# Nanobody variants against an ArsR family regulator

The target is an ArsR family transcriptional regulator from Ignicoccus, possibly a single domain of it: MGTDKTRTWRSRPLAFMIYNLITAKGSVKLSELQESLSYVPPFKDAGISKTELLKALMYLELNGLVHVRRDRSDYIITLLEKAPSQS

The starting nanobody, numbered sequentially like the target, is: QVQLVETGGGLVQPGGSLKLSCAASGSISNIDAMGWYRQAPGKQRELVATMLDDGEIISEDSVKGRFTISRDNAKNTVYLQMNSLKPEDTAVYYCNAKVFTGSGPSYWGQGTQVTVSS

In silico complex, binder last:
Amino acid sequence: MGTDKTRTWRSRPLAFMIYNLITAKGSVKLSELQESLSYVPPFKDAGISKTELLKALMYLELNGLVHVRRDRSDYIITLLEKAPSQS
Amino acid sequence: QVQLVETGGGLVQPGGSLKLSCAASGSISNIDAMGWYRQAPGKQRELVATMLDDGEIISEDSVKGRFTISRDNAKNTVYLQMNSLKPEDTAVYYCNAKVFTGSGPSYWGQGTQVTVSS
């Protein structure tokens, strides 16, 4: 079985962390992601920019894993229940 | 319904420049982001650069300083100025228009081939 090198989003640490958070909760707001990640060691002192979060989310959405929609002054990210062709 | 038409691709020598254009038409008032992705043979499609409706730019690190995204709101057109082109920039470049109020995927252009050949 080994590591699947074709799943490049999993090699992106931020995208992988976000995906795991979303799978645990089903959906999150962008502001909640930013706050939650501010407690994780790579980001707890420097924070994480909206731009870096959106870049990671764009990769997850490109891979069919999440949907990003606007909600007033925030964004809502929801887990997509895509066909079993996604791993 | 949004239609995207890309132009400006072609063959160029390493170190050269190209400017891509993507004109949007149709129901364009809801577009929240427009930008560019690319897909090289045998690779997954990746972000190049996109511009949000407030002007914020999101781009991949590998193109920062070489590629510049800009927008002409009067023409509903987004541009990608590509300078200092390298063979690894060879790909089909796709325009994308993101509408955050919808439940489906964004709109994609047909793609334009960029080939950087030494």

All structures and binding outcomes here are computed predictions, not measurements.

1. If you tried glutamate in place of Ile58 and asparagine in place of Lys98 in the starting binder, the first working design, what would you anticipate? A large predicted decline, with no reliable pose. Ile58 in CDR2 rests on the target's helical Thr51, Leu54, Lys55 and Met58, while Lys98 in CDR3 pairs with target Glu61. Putting charge on a largely nonpolar patch and removing a salt bridge could each be costly.

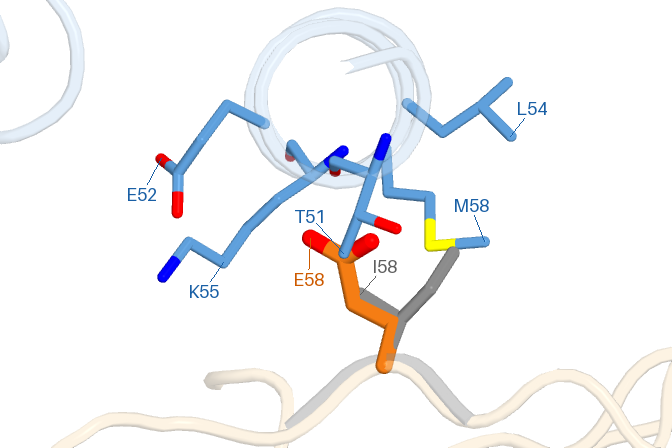
Glutamate (new side chain, orange) in place of Ile58 (old, gray), overlaid on the earlier pose beside target Thr51, Leu54, Lys55 and Met58 (blue). Dashes in these pictures mark polar contacts in a single prediction; a bond that most other predictions lack is treated as absent in the text.

2. Were the binder to carry threonine in place of Leu52 and leucine in place of Gly102, how would it fare? Likely worse than the working design. Leu52 in CDR2 only grazes target Leu54, and Gly102 in CDR3 makes a backbone hydrogen bond to target His67. The mutant cannot be placed confidently, leaving the cause open.

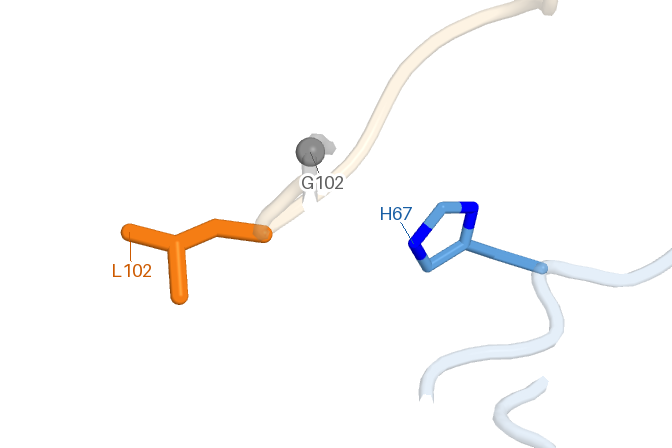
Leucine in place of Gly102, overlaid on the earlier pose near target His67.

3. Do leucine in place of Gly102 and aspartate in place of Gly104 strengthen the binder's hold? No, predicted binding weakens, and the pose is uncertain. Both glycines lie near target His67, though Gly104 hardly touches it. Leu102 recurs from the previous mutant, making it a suspect, but it is never tested alone.

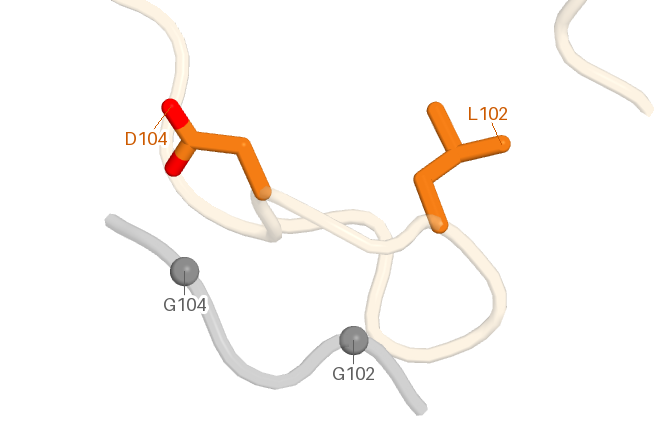
Leucine in place of Gly102 and aspartate in place of Gly104, overlaid on the earlier pose with no target residue close enough to show.

4. Is the binder improved by aspartate in place of Ile58, leucine in place of Gly102 and threonine in place of Ser103? It appears not; predicted binding worsens sharply. No dependable pose emerges. Ser103 only brushes target His67, so the steeper fall plausibly reflects a short, charged side chain meeting target Leu54 and Met58.

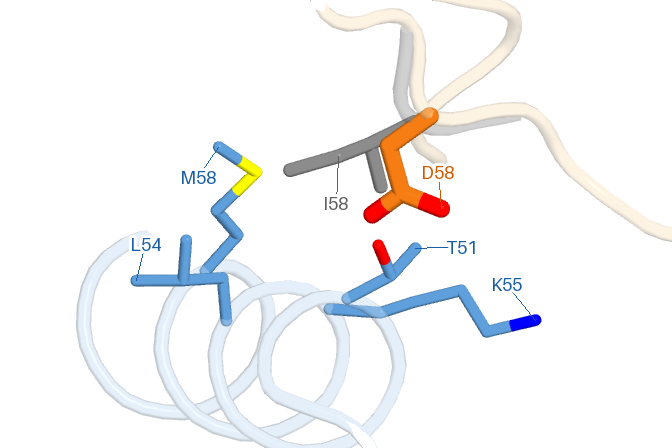
Aspartate in place of Ile58, overlaid on the earlier pose beside target Thr51, Leu54, Lys55 and Met58.

5. Does a binder with leucine in place of Ile57, asparagine in place of Ser59 and proline in place of Gly102 bind better? No, predicted binding is essentially unaltered. Leu57 still skims target Thr51, and Asn59 gains a backbone hydrogen bond to target Lys55. Pro102 gives up the bond to target His67 and leans on target Arg69. Binder Asp32 loses its salt bridge to target Arg70, while binder Phe100 gains a backbone bond there. These exchanges may cancel.

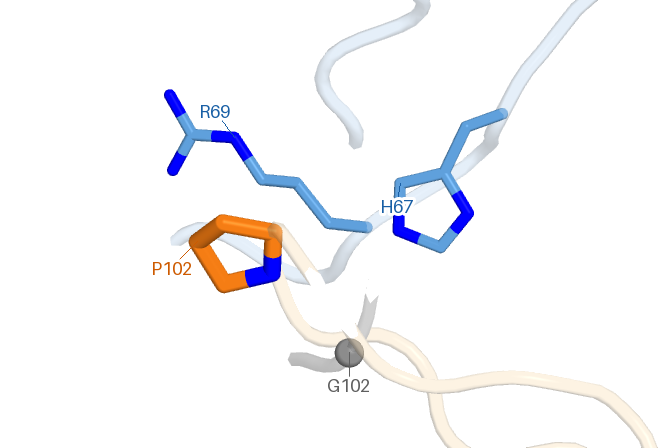
Proline in place of Gly102 near target His67 and Arg69, with the old binder overlaid on the new pose.

6. What happens when the binder carries glutamate in place of Asp54, aspartate in place of Glu56 and threonine in place of Gly102? Predicted binding stays level. In CDR2, the longer Glu54 reaches target Lys50 and Arg70 to form salt bridges. The shorter Asp56 loses its pairing with Lys50 and its hydrogen bond to target Thr51, resting against Thr51 instead. Thr102 grazes target Arg69, and the bond to His67 again seems dispensable.

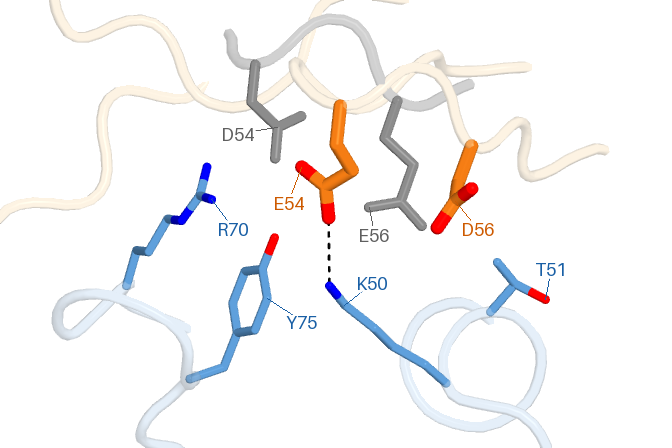
Glutamate in place of Asp54 and aspartate in place of Glu56, with target Lys50, Thr51 and Arg70.

7. What would you anticipate from aspartate in place of Ile58, aspartate in place of Lys98 and valine in place of Phe100 in the binder? A steep predicted decline, without a trustworthy pose. Besides losing Ile58's packing, the mutant would face target Glu61 with a like charge. It also loses the ring that covers the target's Val68, Arg69, Arg70 and Tyr75. Any of these could contribute.

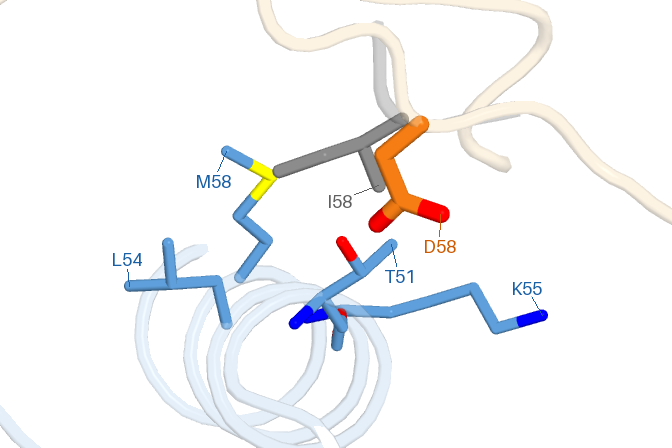
Aspartate in place of Ile58, overlaid on the earlier pose against target Thr51, Leu54, Lys55 and Met58.

8. How would the binder fare with methionine in place of Glu56 and tryptophan in place of Ile58? Likely far worse than the working design, and its placement is unresolved. Methionine cannot keep the salt bridge to target Lys50. Tryptophan is hydrophobic like isoleucine but may be too bulky to fit against the target's helix.

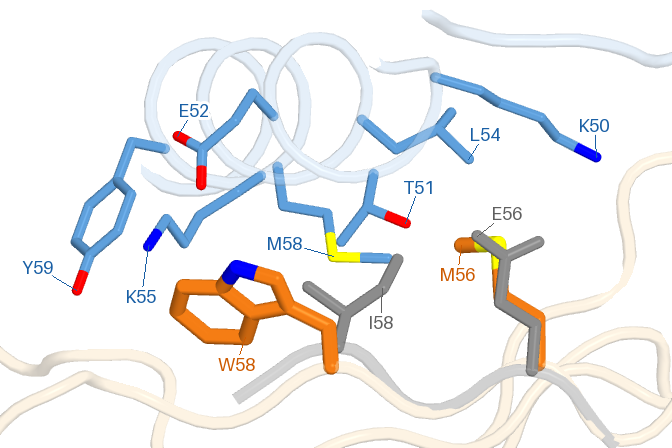
Methionine in place of Glu56 and tryptophan in place of Ile58, overlaid on the earlier pose near target Lys50, Thr51, Leu54, Lys55 and Met58.

9. Do glutamate in place of Ile58 and leucine in place of Ser103 make a stronger binder? No, predicted binding weakens greatly, with no settled pose. Ser103 has little target contact to lose. Every mutant with an acid at binder position 58 falls far, suggesting that nearby target Lys55 cannot compensate for lost nonpolar packing.

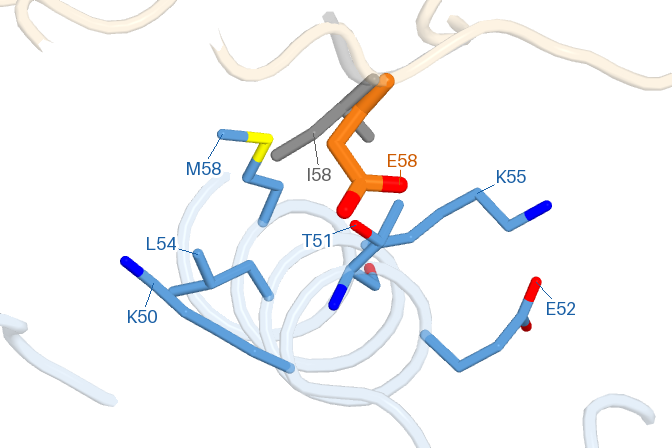
Glutamate in place of Ile58, overlaid on the earlier pose beside target Thr51, Leu54, Lys55 and Met58.

10. Is the binder improved by asparagine in place of Asp54 and tyrosine in place of Phe100? It appears not; the prediction hardly moves. Position 54 swaps a glancing contact with target Lys50 for one with Arg70. Tyr100 packs only against target Arg69, but the binder's framework Glu46 now meets target Tyr59, perhaps offsetting the loss.

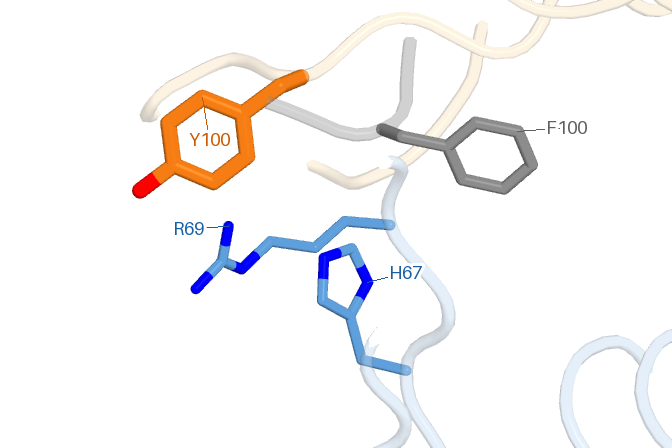
Tyrosine in place of Phe100 near target His67 and Arg69, with the old binder overlaid on the new pose.

11. Do leucine in place of Glu56 and aspartate in place of Val99 enhance the binder's grip? Yes, predicted binding improves, and this mutant becomes the working design. Leu56 trades polar bonds for light contact with target Thr51 and Leu54, while position 99 in CDR3 has no steady contact before or after. Binder Phe100 gains a backbone bond to target Arg70 as binder Asp32 loses its salt bridge. That exchange also occurs in mutant 5, so the contacts do not readily explain the gain.

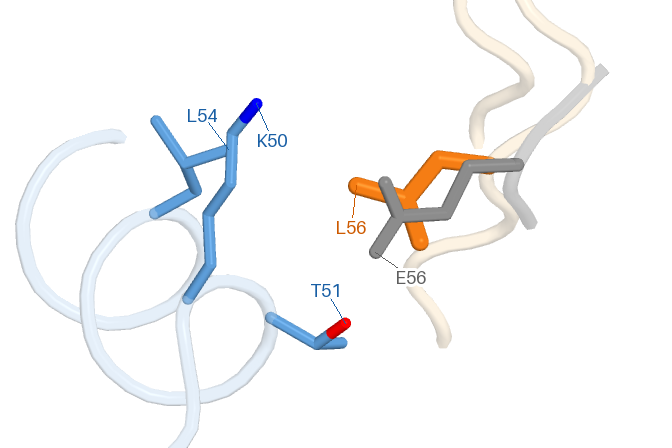
Leucine in place of Glu56, with target Lys50, Thr51 and Leu54.

12. What happens when the binder carries tyrosine in place of Ser103 and serine in place of Gly104? Binding probably stays level. Tyr103 packs against target His67, which serine only brushed, and position 104 remains marginal. Extra contact here seems to add little.

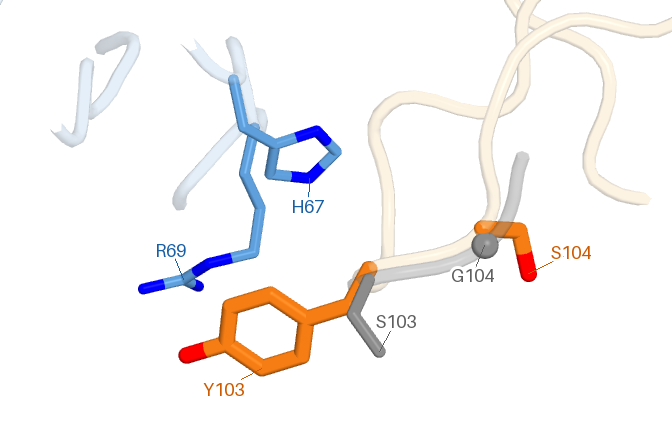
Tyrosine in place of Ser103 and serine in place of Gly104, near target His67 and Arg69.

13. If you tried threonine in place of Asp53 and leucine in place of Phe100 in the binder, what would you expect? Essentially no predicted change. Thr53 loses the salt bridge to target Arg70, but binder Asp32 regains one, suggesting that either acid can serve. Leu100 packs only against target Arg69 yet keeps the backbone bond to Arg70.

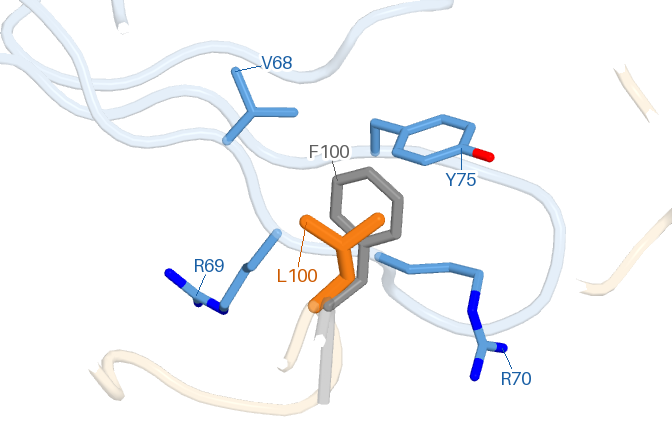
Leucine in place of Phe100, with target Val68, Arg69, Arg70 and Tyr75.

14. Were the binder to carry tryptophan in place of Phe100 and serine in place of Gly104, how would it fare? Likely better, and it becomes the working design. Trp100 keeps phenylalanine's contacts, reaches target Met58 and hydrogen-bonds to target Glu61, as its larger ring and NH group allow. Ser104 still just grazes target His67 and appears in the neutral mutant 12, so tryptophan is the likelier cause.

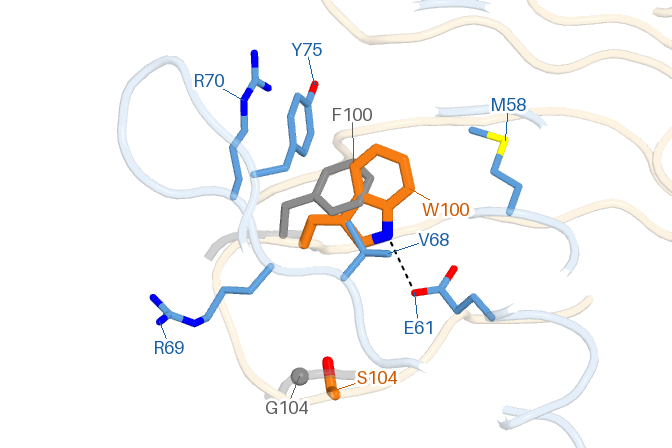
Tryptophan in place of Phe100 and serine in place of Gly104, with target Met58, Glu61, Val68, Arg69, Arg70 and Tyr75.

15. Do valine in place of Ile58, serine in place of Thr101 and tyrosine in place of Gly102 strengthen the binder? Yes, stronger binding is predicted, and all three changes enter the working design. Val58 retains target Leu54, Lys55 and Met58 and recovers contact with Thr51. Binder Leu47 and Leu56 now pack against target Met58 and Thr51, respectively, although binder Asp61 nears the like-charged target Glu52. Ser101 drops a faint contact with target Arg69, and Tyr102 trades the His67 bond for one. Smaller valine may let the surfaces settle closer, but no change is isolated.

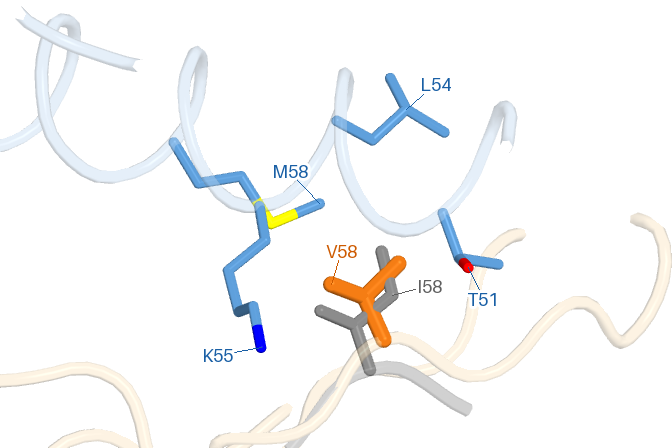
Valine in place of Ile58, with target Thr51, Leu54, Lys55 and Met58.

16. Is the binder improved by leucine in place of Asp32, phenylalanine in place of Leu56 and tyrosine in place of Ser106? It appears not; predicted binding worsens greatly. Leu32 in CDR1 exchanges the salt bridge to target Arg70 for packing on Tyr75. Phe56 adds target Leu54 to its Lys50 and Thr51 contacts. Tyr106 goes from grazing target Glu61 to hydrogen-bonding with it and packing against it and Leu62. However, the binder's Glu46 and Leu47 lose their hold on target Tyr59, and Leu47 also leaves Met58. The added bulk may displace the framework.

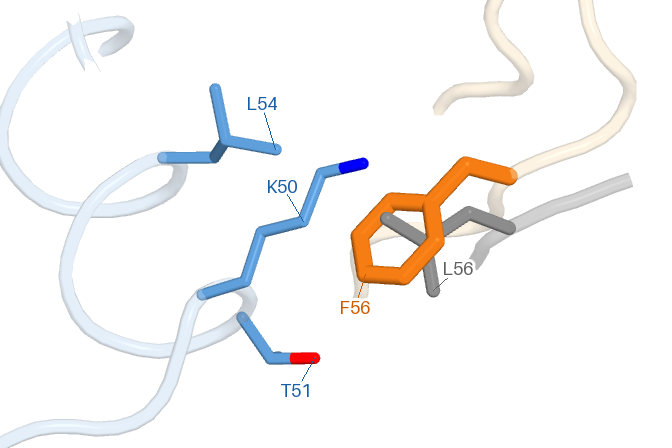
Phenylalanine in place of Leu56, with target Lys50, Thr51 and Leu54.

The best design is mutant 15, predicted to bind far better than the start, with a moderately confident interface: QVQLVETGGGLVQPGGSLKLSCAASGSISNIDAMGWYRQAPGKQRELVATMLDDGLIVSEDSVKGRFTISRDNAKNTVYLQMNSLKPEDTAVYYCNAKDWSYSSPSYWGQGTQVTVSS

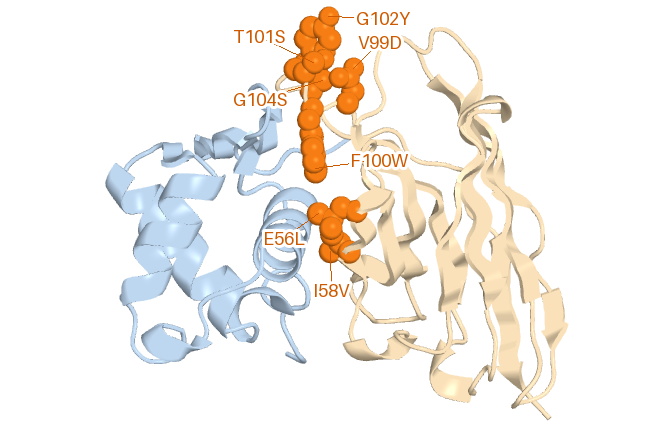
The final complex, with the target pale blue, the binder pale orange and side chains that differ from the start as orange spheres.

The predictions favor a compact, branched hydrophobic residue at binder position 58, against the target's Thr51, Leu54, Lys55 and Met58, with leucine alongside at 56. At position 100 they favor tryptophan, which spans the target's strand residues and bonds to Glu61. They also favor keeping the binder's Lys98 opposite target Glu61, and an acid at 32 or 53 opposite target Arg70. The framework supplies further support: Tyr37 and Arg45 join Trp108 around target Leu62, while Glu46 and Leu47 meet target Tyr59.

The predictions argue against acids or tryptophan at binder position 58 and, more tentatively, leucine at 102 or added bulk that costs framework contacts. Because the changes always come in combination, each of these preferences is an inference.